The starting design is an 85-residue minibinder that lays its first and third helices against a largely helical face of a peptidase M41 domain-containing protein from Chryseobacterium. All the structures and binding outcomes described here come from computation rather than measurement.

Target sequence: MTFIEKNIDEIRKIFFHELGHFIAYKFSSKDIEGFKIGEIKITKCPPCKNGFGGHITPILPADFDNKSRLSPERLAHSFTNNYFGCIFQILLTDSEQHLELCMQDYGQLDQRKVNDNLMSYQLISKTYDIADHFYGLCDNLRKENFDTLKNLDLEKLLSDTNEEISVNIDYLEKDSHSFIDSFHEIYHKQLKVLTEIISLKR

Starting binder sequence: MSIGHKRGVLDFIIDHLDFIMEKLKENAPGNDDHEETADELEVELNAFKDKYASDDLTSEQLDEAIEEGMDLLERMFEAYLRQQQ

Predicted structure:
Amino acid sequence: MTFIEKNIDEIRKIFFHELGHFIAYKFSSKDIEGFKIGEIKITKCPPCKNGFGGHITPILPADFDNKSRLSPERLAHSFTNNYFGCIFQILLTDSEQHLELCMQDYGQLDQRKVNDNLMSYQLISKTYDIADHFYGLCDNLRKENFDTLKNLDLEKLLSDTNEEISVNIDYLEKDSHSFIDSFHEIYHKQLKVLTEIISLKR
Amino acid sequence: MSIGHKRGVLDFIIDHLDFIMEKLKENAPGNDDHEETADELEVELNAFKDKYASDDLTSEQLDEAIEEGMDLLERMFEAYLRQQQ
């Protein structure tokens, strides 16, 4: 029995979490020429609450200035990325867990990034509206069809080398393409709403 | 908005309150006024959490908690900004 087969339930859950980040990156990268998704990995992590850790690493263009303050639209993309890990984990596992329980568990680093940005961009007065937006989005998305993503062939997508599981990005992009195209309108509608929340003074 | 949705939003507000409380405590040492303010706000935060600790809050009670939590959050952030001056 392979390492993946022994741990398939937890690996699938972590994969869906990273898939949420992948989806958010695919939309946010459309405005950044030269942006690529470099790797997605799932590793054994005994200190982690779930025994496994996942990460997704983008490749940014060489002239990208990541010290600049983000525009409201870019900040909305950042918040969306931070929430999409848990949102897609919940949706693709058909969990009835509400979003904050996931954010406090699987999404701890994502939640810390949200908290940092609320303070750094002085969005404290918007805390309710931003949280309400994503919790409402998660609830509304439960009615959408996710069969394409739920039925992704993990045996095809995952490779196991010495307790490290890598995702084949090219296969993932090909196999998720139809979902990403069909999700386009939903993504941009929510991004516009969130950008307006961030942009409004008080 | 469902009770579950409101519970989630309240739980996020509480997490952010804890995050700012952590920052107030990190920045308070060496200034008696900042230490006193952080201590007073921590008492308020704990009292807020105790007041709304029930798993069975009504929708109206969740609305009250969210409003009270947001007011506390803004006051704690104002204290944080004063520490940065």

Helix 1 runs along the site, from His5 beside the target's Asp132 and Tyr135, through Phe12, His16 and Phe19, to Glu22 beside the target's Arg112. Helix 3 adds Ile66, Met70, Leu73, Glu74, Phe77 and Tyr80, which cover the target from Tyr128 back to Met119. This design is the current lead until a variant improves on it.

The first variant changes the binder's Tyr80 to Met, and the predicted strength of binding shrinks sharply. Both side chains rest on the target's Met119, though further back along helix 3, Glu74 loses touch with the target's Ser125. Those contacts hardly explain so large a drop, but a flat ring may cover Met119 better than a flexible chain does.

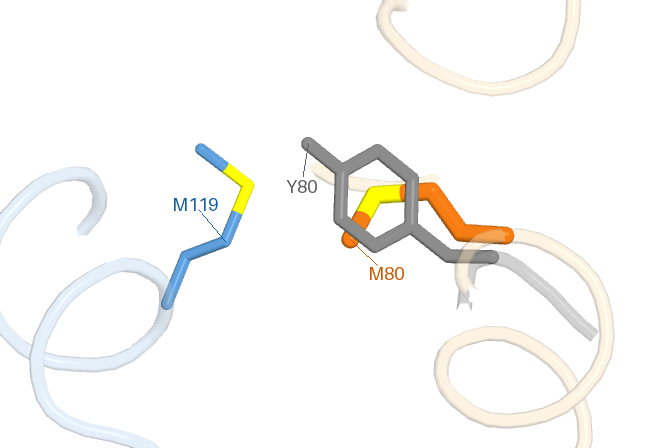
Tyr80 to Met beside the target's Met119, with the old side chain in gray, the new one in orange and target residues in blue. Each close-up shows one of several predicted models, with close polar atoms joined by dashes; the description keeps to bonds found in a majority of the models.

The Phe77 to Met variant is predicted to bind much worse. One turn earlier on helix 3, the phenylalanine lies against the target's Met119, Gln122 and Ile124, whereas with methionine the complex cannot be placed reliably. Greasiness alone appears insufficient for this patch.

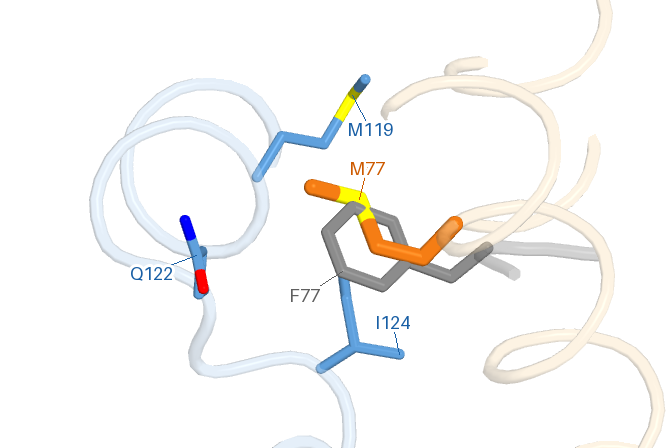
Phe77 to Met, with the target's Met119, Gln122 and Ile124.

With His5 changed to Tyr, predicted binding is far weaker than for the current lead. Near the start of helix 1, the histidine hydrogen-bonds to both the side chain and backbone of the target's Asp132 while leaning on Tyr135. The variant has no dependable binding mode, perhaps because tyrosine holds its polar group too far out to make the same bonds.

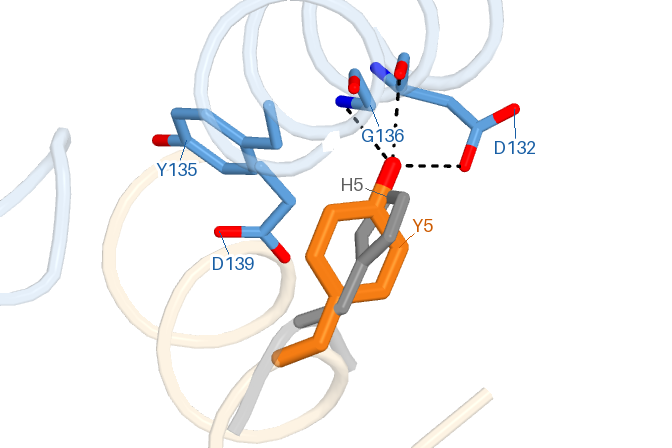
His5 to Tyr, with the target's Asp132, Tyr135, Gly136 and Asp139.

The binder bearing Phe19 to Arg is expected to stick far less well. This helix 1 ring spreads over the target's Arg112, Asn115, Asp116 and Met119, and without it the docking becomes uncertain. Arginine could in principle pair with Asp116, but it gives up the ring and brings positive charge toward Arg112.

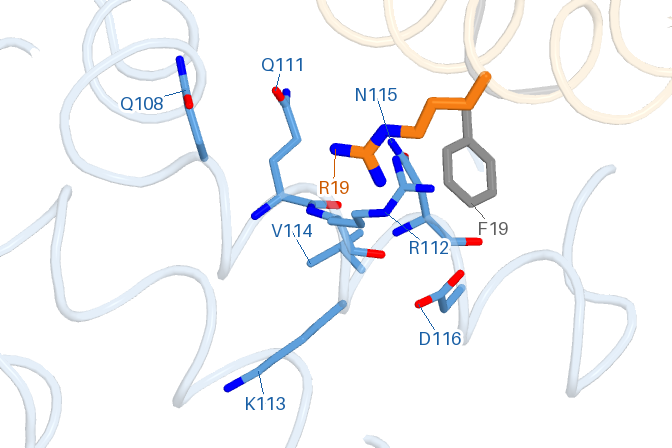
Phe19 to Arg, overlaid on the earlier design's pose, with target residues including Arg112, Asn115 and Asp116.

For the Glu22 to Arg variant, computed binding falls steeply. The glutamate, late in helix 1, forms a salt bridge with the target's Arg112. No convincing complex emerges after the charge reversal, which plausibly turns attraction into repulsion.

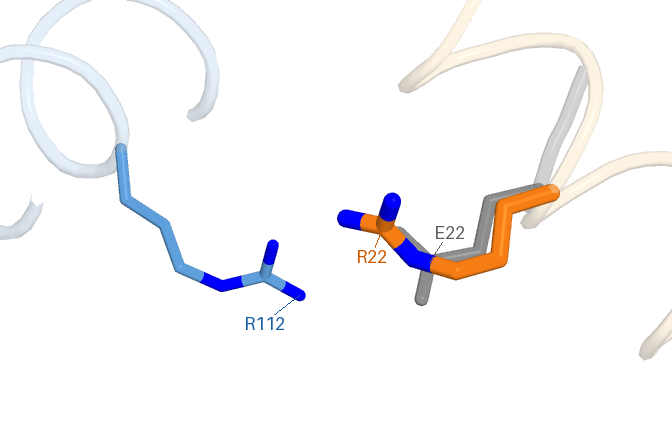
Glu22 to Arg, overlaid on the earlier design's pose, with the target's Arg112.

Changing Phe12 to Lys makes predicted binding much worse. The ring sits in the middle of helix 1, among the target's Glu100, Gln111, Val114, Leu118, Thr127 and Ala131. Lysine leaves the arrangement unresolved, and I suspect that burying its charge costs more than Glu100 can repay.

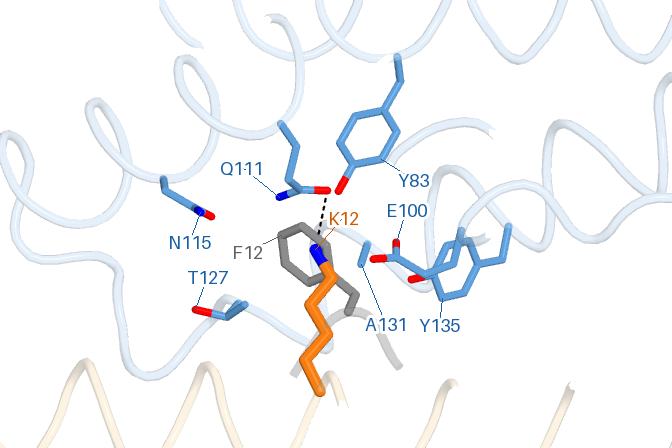
Phe12 to Lys, with target residues including Tyr83, Glu100, Gln111, Thr127 and Ala131.

With His5 to Asn and Arg7 to Tyr together, modelled binding is much weaker. Asn5 hydrogen-bonds to the target's Asp139, abandoning Asp132 and Tyr135, and Tyr7 finds no steady partner where arginine had grazed the target's His98. The binder's Val9, Asp11 and Asp15 also lose packing against Ala131, Glu100 and Gln111, respectively. Helix 1 seems to loosen, though neither mutation can be singled out.

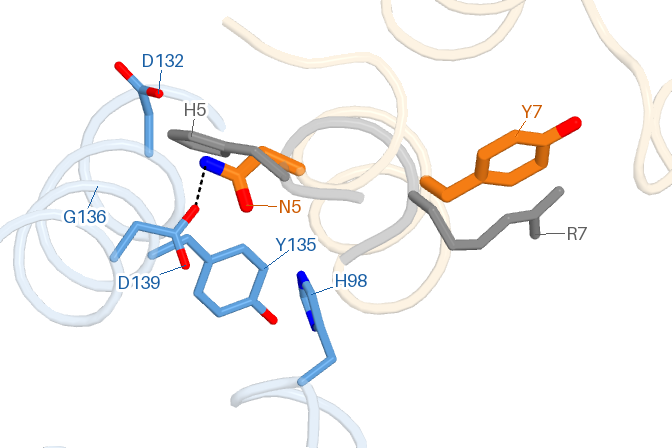
His5 to Asn and Arg7 to Tyr, with target residues including His98, Asp132, Tyr135 and Asp139.

The binder carrying Tyr80 to Glu is predicted to hold on far less well than the current lead. The ring that covered the target's Met119 is gone, and no trustworthy placement remains. A carboxylate is presumably a poor partner for that nonpolar side chain.

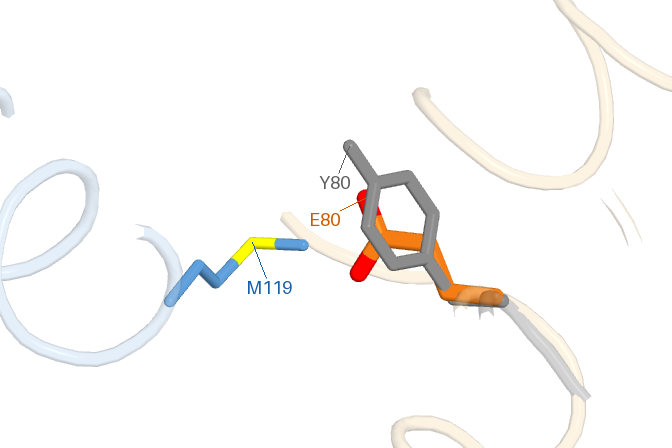
Tyr80 to Glu, overlaid on the earlier design's pose, with the target's Met119.

For the His16 to Leu variant, the predicted strength of binding grows. Midway along helix 1, histidine hydrogen-bonds to the target's Asn115 and packs against it, Leu118 and Ile124. Leucine gives up the bond and settles against Asn115 and Thr127. Elsewhere the binder loses the Glu22 salt bridge, the packing of Asp15 on Gln111 and that of Lys23 on Met119. The contacts alone would not suggest a gain, but this partly greasy spot may be easier to fill with a side chain that needs no polar partner. Leu16 is carried forward.

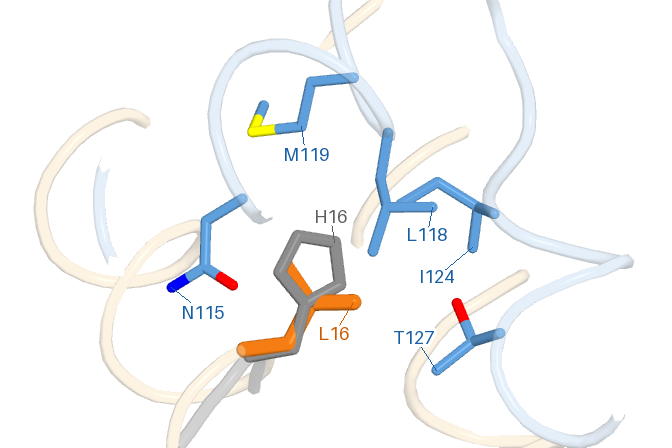
His16 to Leu, with the target's Asn115, Leu118, Met119, Ile124 and Thr127.

A variant combining Glu22 to Asp with Phe77 to Leu is expected to bind much worse than this new lead, and its position on the target is uncertain. Glu22 by now only brushes the target's Arg112, while Phe77 still covers Met119, Gln122 and Ile124. Given the earlier methionine result, losing the ring is the likelier cause, although the pair does not prove it.

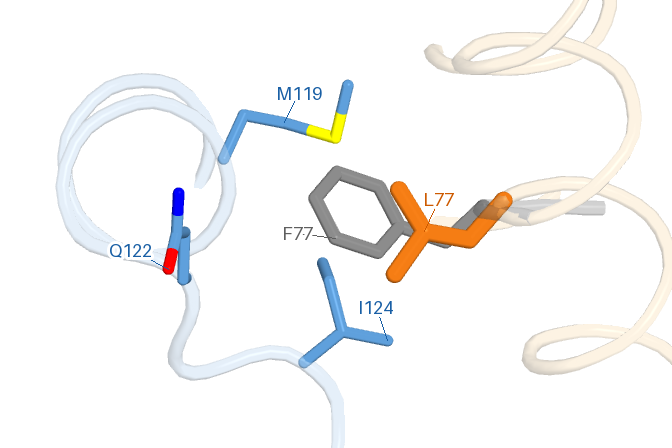
Phe77 to Leu, with the target's Met119, Gln122 and Ile124.

With Tyr80 changed to Leu, predicted binding is far weaker. The branched side chain scarcely reaches the target's Met119, on which tyrosine packs. Methionine, glutamate and leucine have all fared badly here, which suggests that the ring's reach and flat face matter.

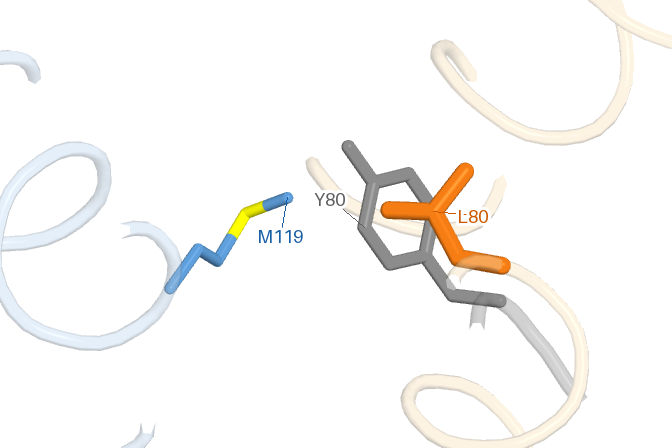
Tyr80 to Leu, with the target's Met119.

The binder bearing His5 to Met and Gly8 to Val is expected to stick much less well, and it finds no reliable seat. Methionine cannot reproduce the histidine's hydrogen bond to the target's Asp132, and valine adds bulk where glycine just skims the target's Glu100 and Tyr135. Either change could be responsible.

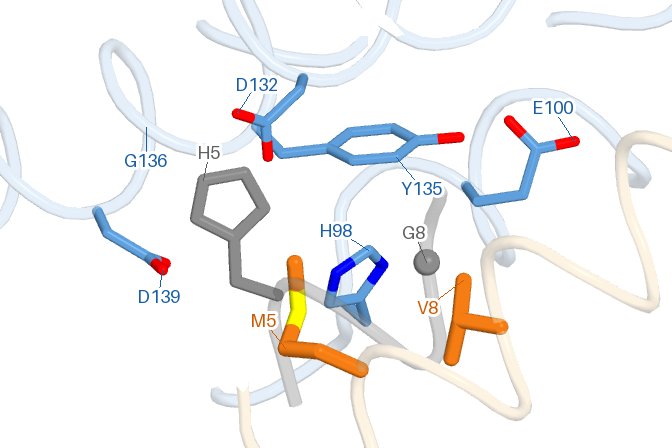
His5 to Met and Gly8 to Val, with target residues including Glu100, Asp132 and Tyr135.

For the variant pairing Met70 to Leu with Glu74 to Phe, computed binding drops heavily. On helix 3, Met70 lies across the target's Ser125, Thr127 and Tyr128, and Glu74 also touches Ser125. The variant yields no credible complex. A shorter branched chain and a bulky ring may fit this surface poorly, but their effects cannot be separated.

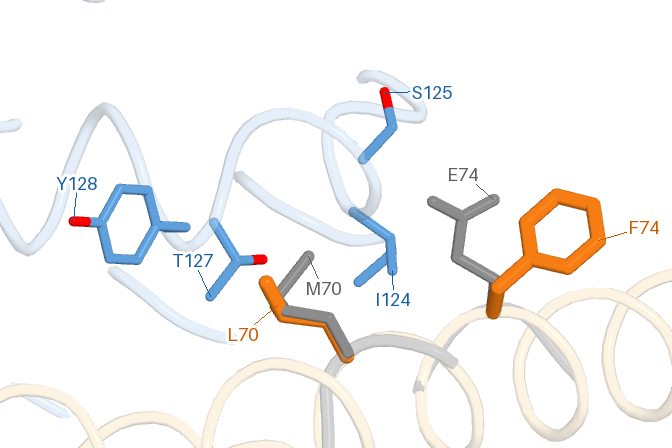
Met70 to Leu and Glu74 to Phe, overlaid on the earlier design's pose, with the target's Ile124, Ser125, Thr127 and Tyr128.

The Asp11 to Thr variant is predicted to bind the target better. Both residues pack from helix 1 against the target's Glu100, so the likely benefit is removing a negative charge from beside another. The binder's Lys23 also regains its contact with the target's Met119. Thr11 joins Leu16 in the current lead.

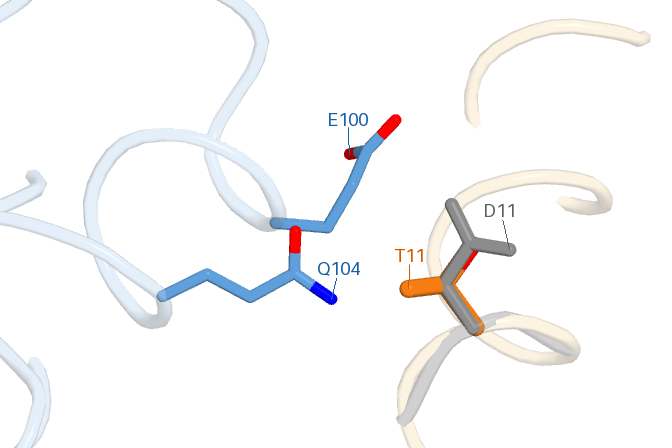
Asp11 to Thr, with the target's Glu100 and Gln104.

With Gly8 changed to His, modelled binding is weaker. Where glycine made only glancing contact, histidine hydrogen-bonds to the target's His98 and Glu100 and packs against both and Tyr135. The binder's Leu16 even picks up the target's Leu118. These additions do not explain the loss, though a side chain here may keep helix 1 from its best seating.

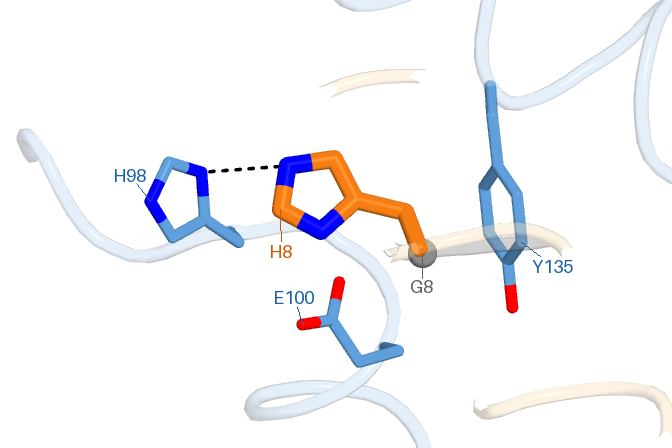
Gly8 to His, with the target's His98, Glu100 and Tyr135.

The binder bearing Val9 to Ile and Thr11 to Phe is predicted to stick better than the current lead. Ile9 keeps valine's packing on the target's Tyr128 and Ala131 and extends to Asp132, while Phe11 reaches beyond Glu100 to the target's Gln104. Both helix 1 changes plausibly bury more surface without adding charge. The credit belongs to the pair, and both are carried forward.

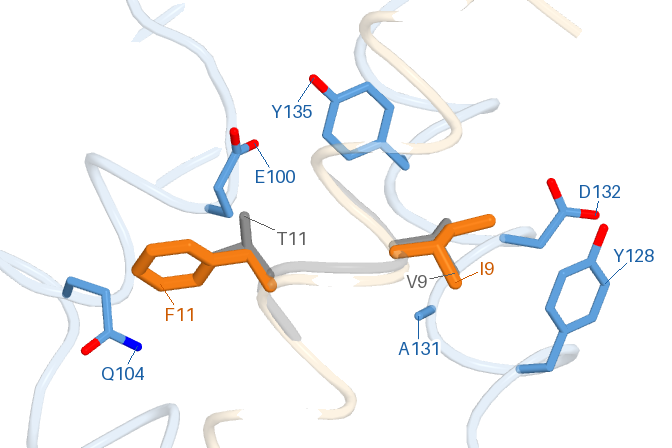
Val9 to Ile and Thr11 to Phe, with target residues including Glu100, Gln104, Tyr128, Ala131 and Asp132.

For the Phe11 to Trp variant, the predicted strength of binding holds about level. The larger ring retains the target's Glu100 and Gln104 and adds Met103 and Gln111. The position evidently has room, but the extra contact brings no clear benefit, and Phe11 stays.

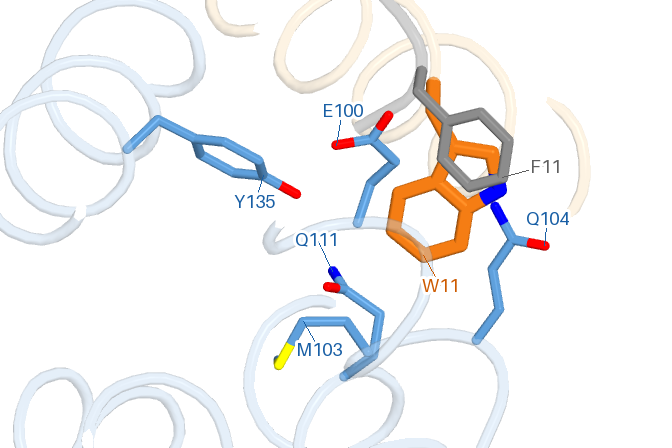
Phe11 to Trp, with target residues including Glu100, Met103, Gln104 and Gln111.

The variant with Phe12 to Tyr and Phe19 to Arg is predicted to bind the target worse. In the current lead, Phe12 packs on the target's Tyr83 and Ala131. Tyrosine leaves Tyr83, keeps Ala131, touches Gln111 and Thr127, and hydrogen-bonds to Gln111 and Asn115. Arg19 trades packing on the target's Asn115, Asp116 and Met119 for a place near the like-charged Arg112.

Along helix 1, His5 gains a bond to the target's Asp139 and Ile9 reaches Tyr135, but Phe11 loses Glu100, Asp15 its bond to Asn115, and Leu16 a contact with Ile124. Arg19 was damaging alone and is the natural suspect, so the effect of Tyr12 remains open.

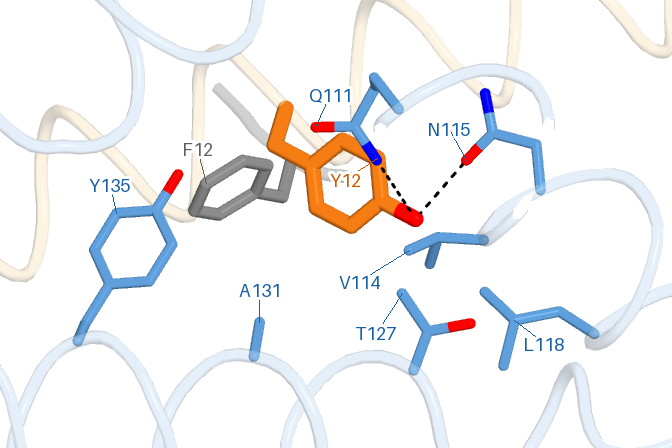
Phe12 to Tyr, with target residues including Gln111, Asn115, Thr127 and Ala131.

The best design overall therefore carries Val9 to Ile, Asp11 to Phe and His16 to Leu. It is predicted to bind far better than the starting design, with a confidently modelled interface.

Final binder sequence: MSIGHKRGILFFIIDLLDFIMEKLKENAPGNDDHEETADELEVELNAFKDKYASDDLTSEQLDEAIEEGMDLLERMFEAYLRQQQ

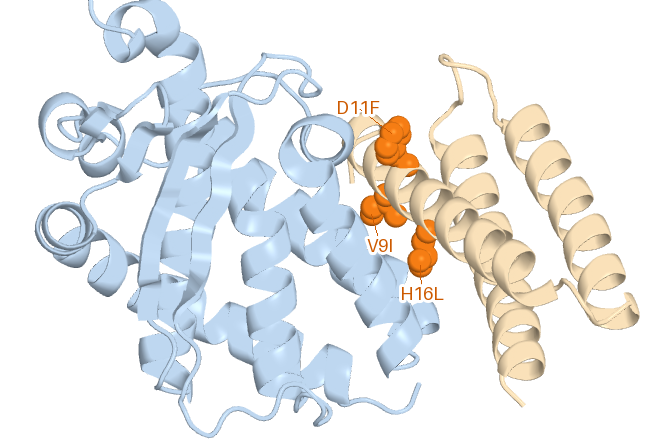
The final complex, with the target in pale blue, the binder in pale orange and the side chains that differ from the start as orange spheres.

For this target, the predictions favor a mostly nonpolar binding face with a few well-placed polar groups. On helix 1, that means Phe12 against the target's Tyr83 and Ala131, Leu16 against Asn115, Ile124 and Thr127, and Ile9 against Tyr128, Ala131 and Asp132. Position 11 does best uncharged beside the target's Glu100, with phenylalanine and tryptophan about equal. The binder's Phe19, Phe77 and Tyr80 surround the target's Met119, and all three appear to need their rings. His5 bonds to the target's Asp132, and every variant replacing it fares badly. The binder's Asp15 bond to Asn115, and the packing of Ile66, Met70 and Leu73 along Ile124, Thr127 and Tyr128, complete the main interface, though none is tested alone.

The predictions argue against lysine at binder position 12, bulk at position 8, a negative charge facing the target's Glu100, and positive charges facing its Arg112. They also caution against judging a mutation by the hydrogen bonds it adds, since His8 makes new ones and lowers predicted binding, while Leu16 gives one up and raises it.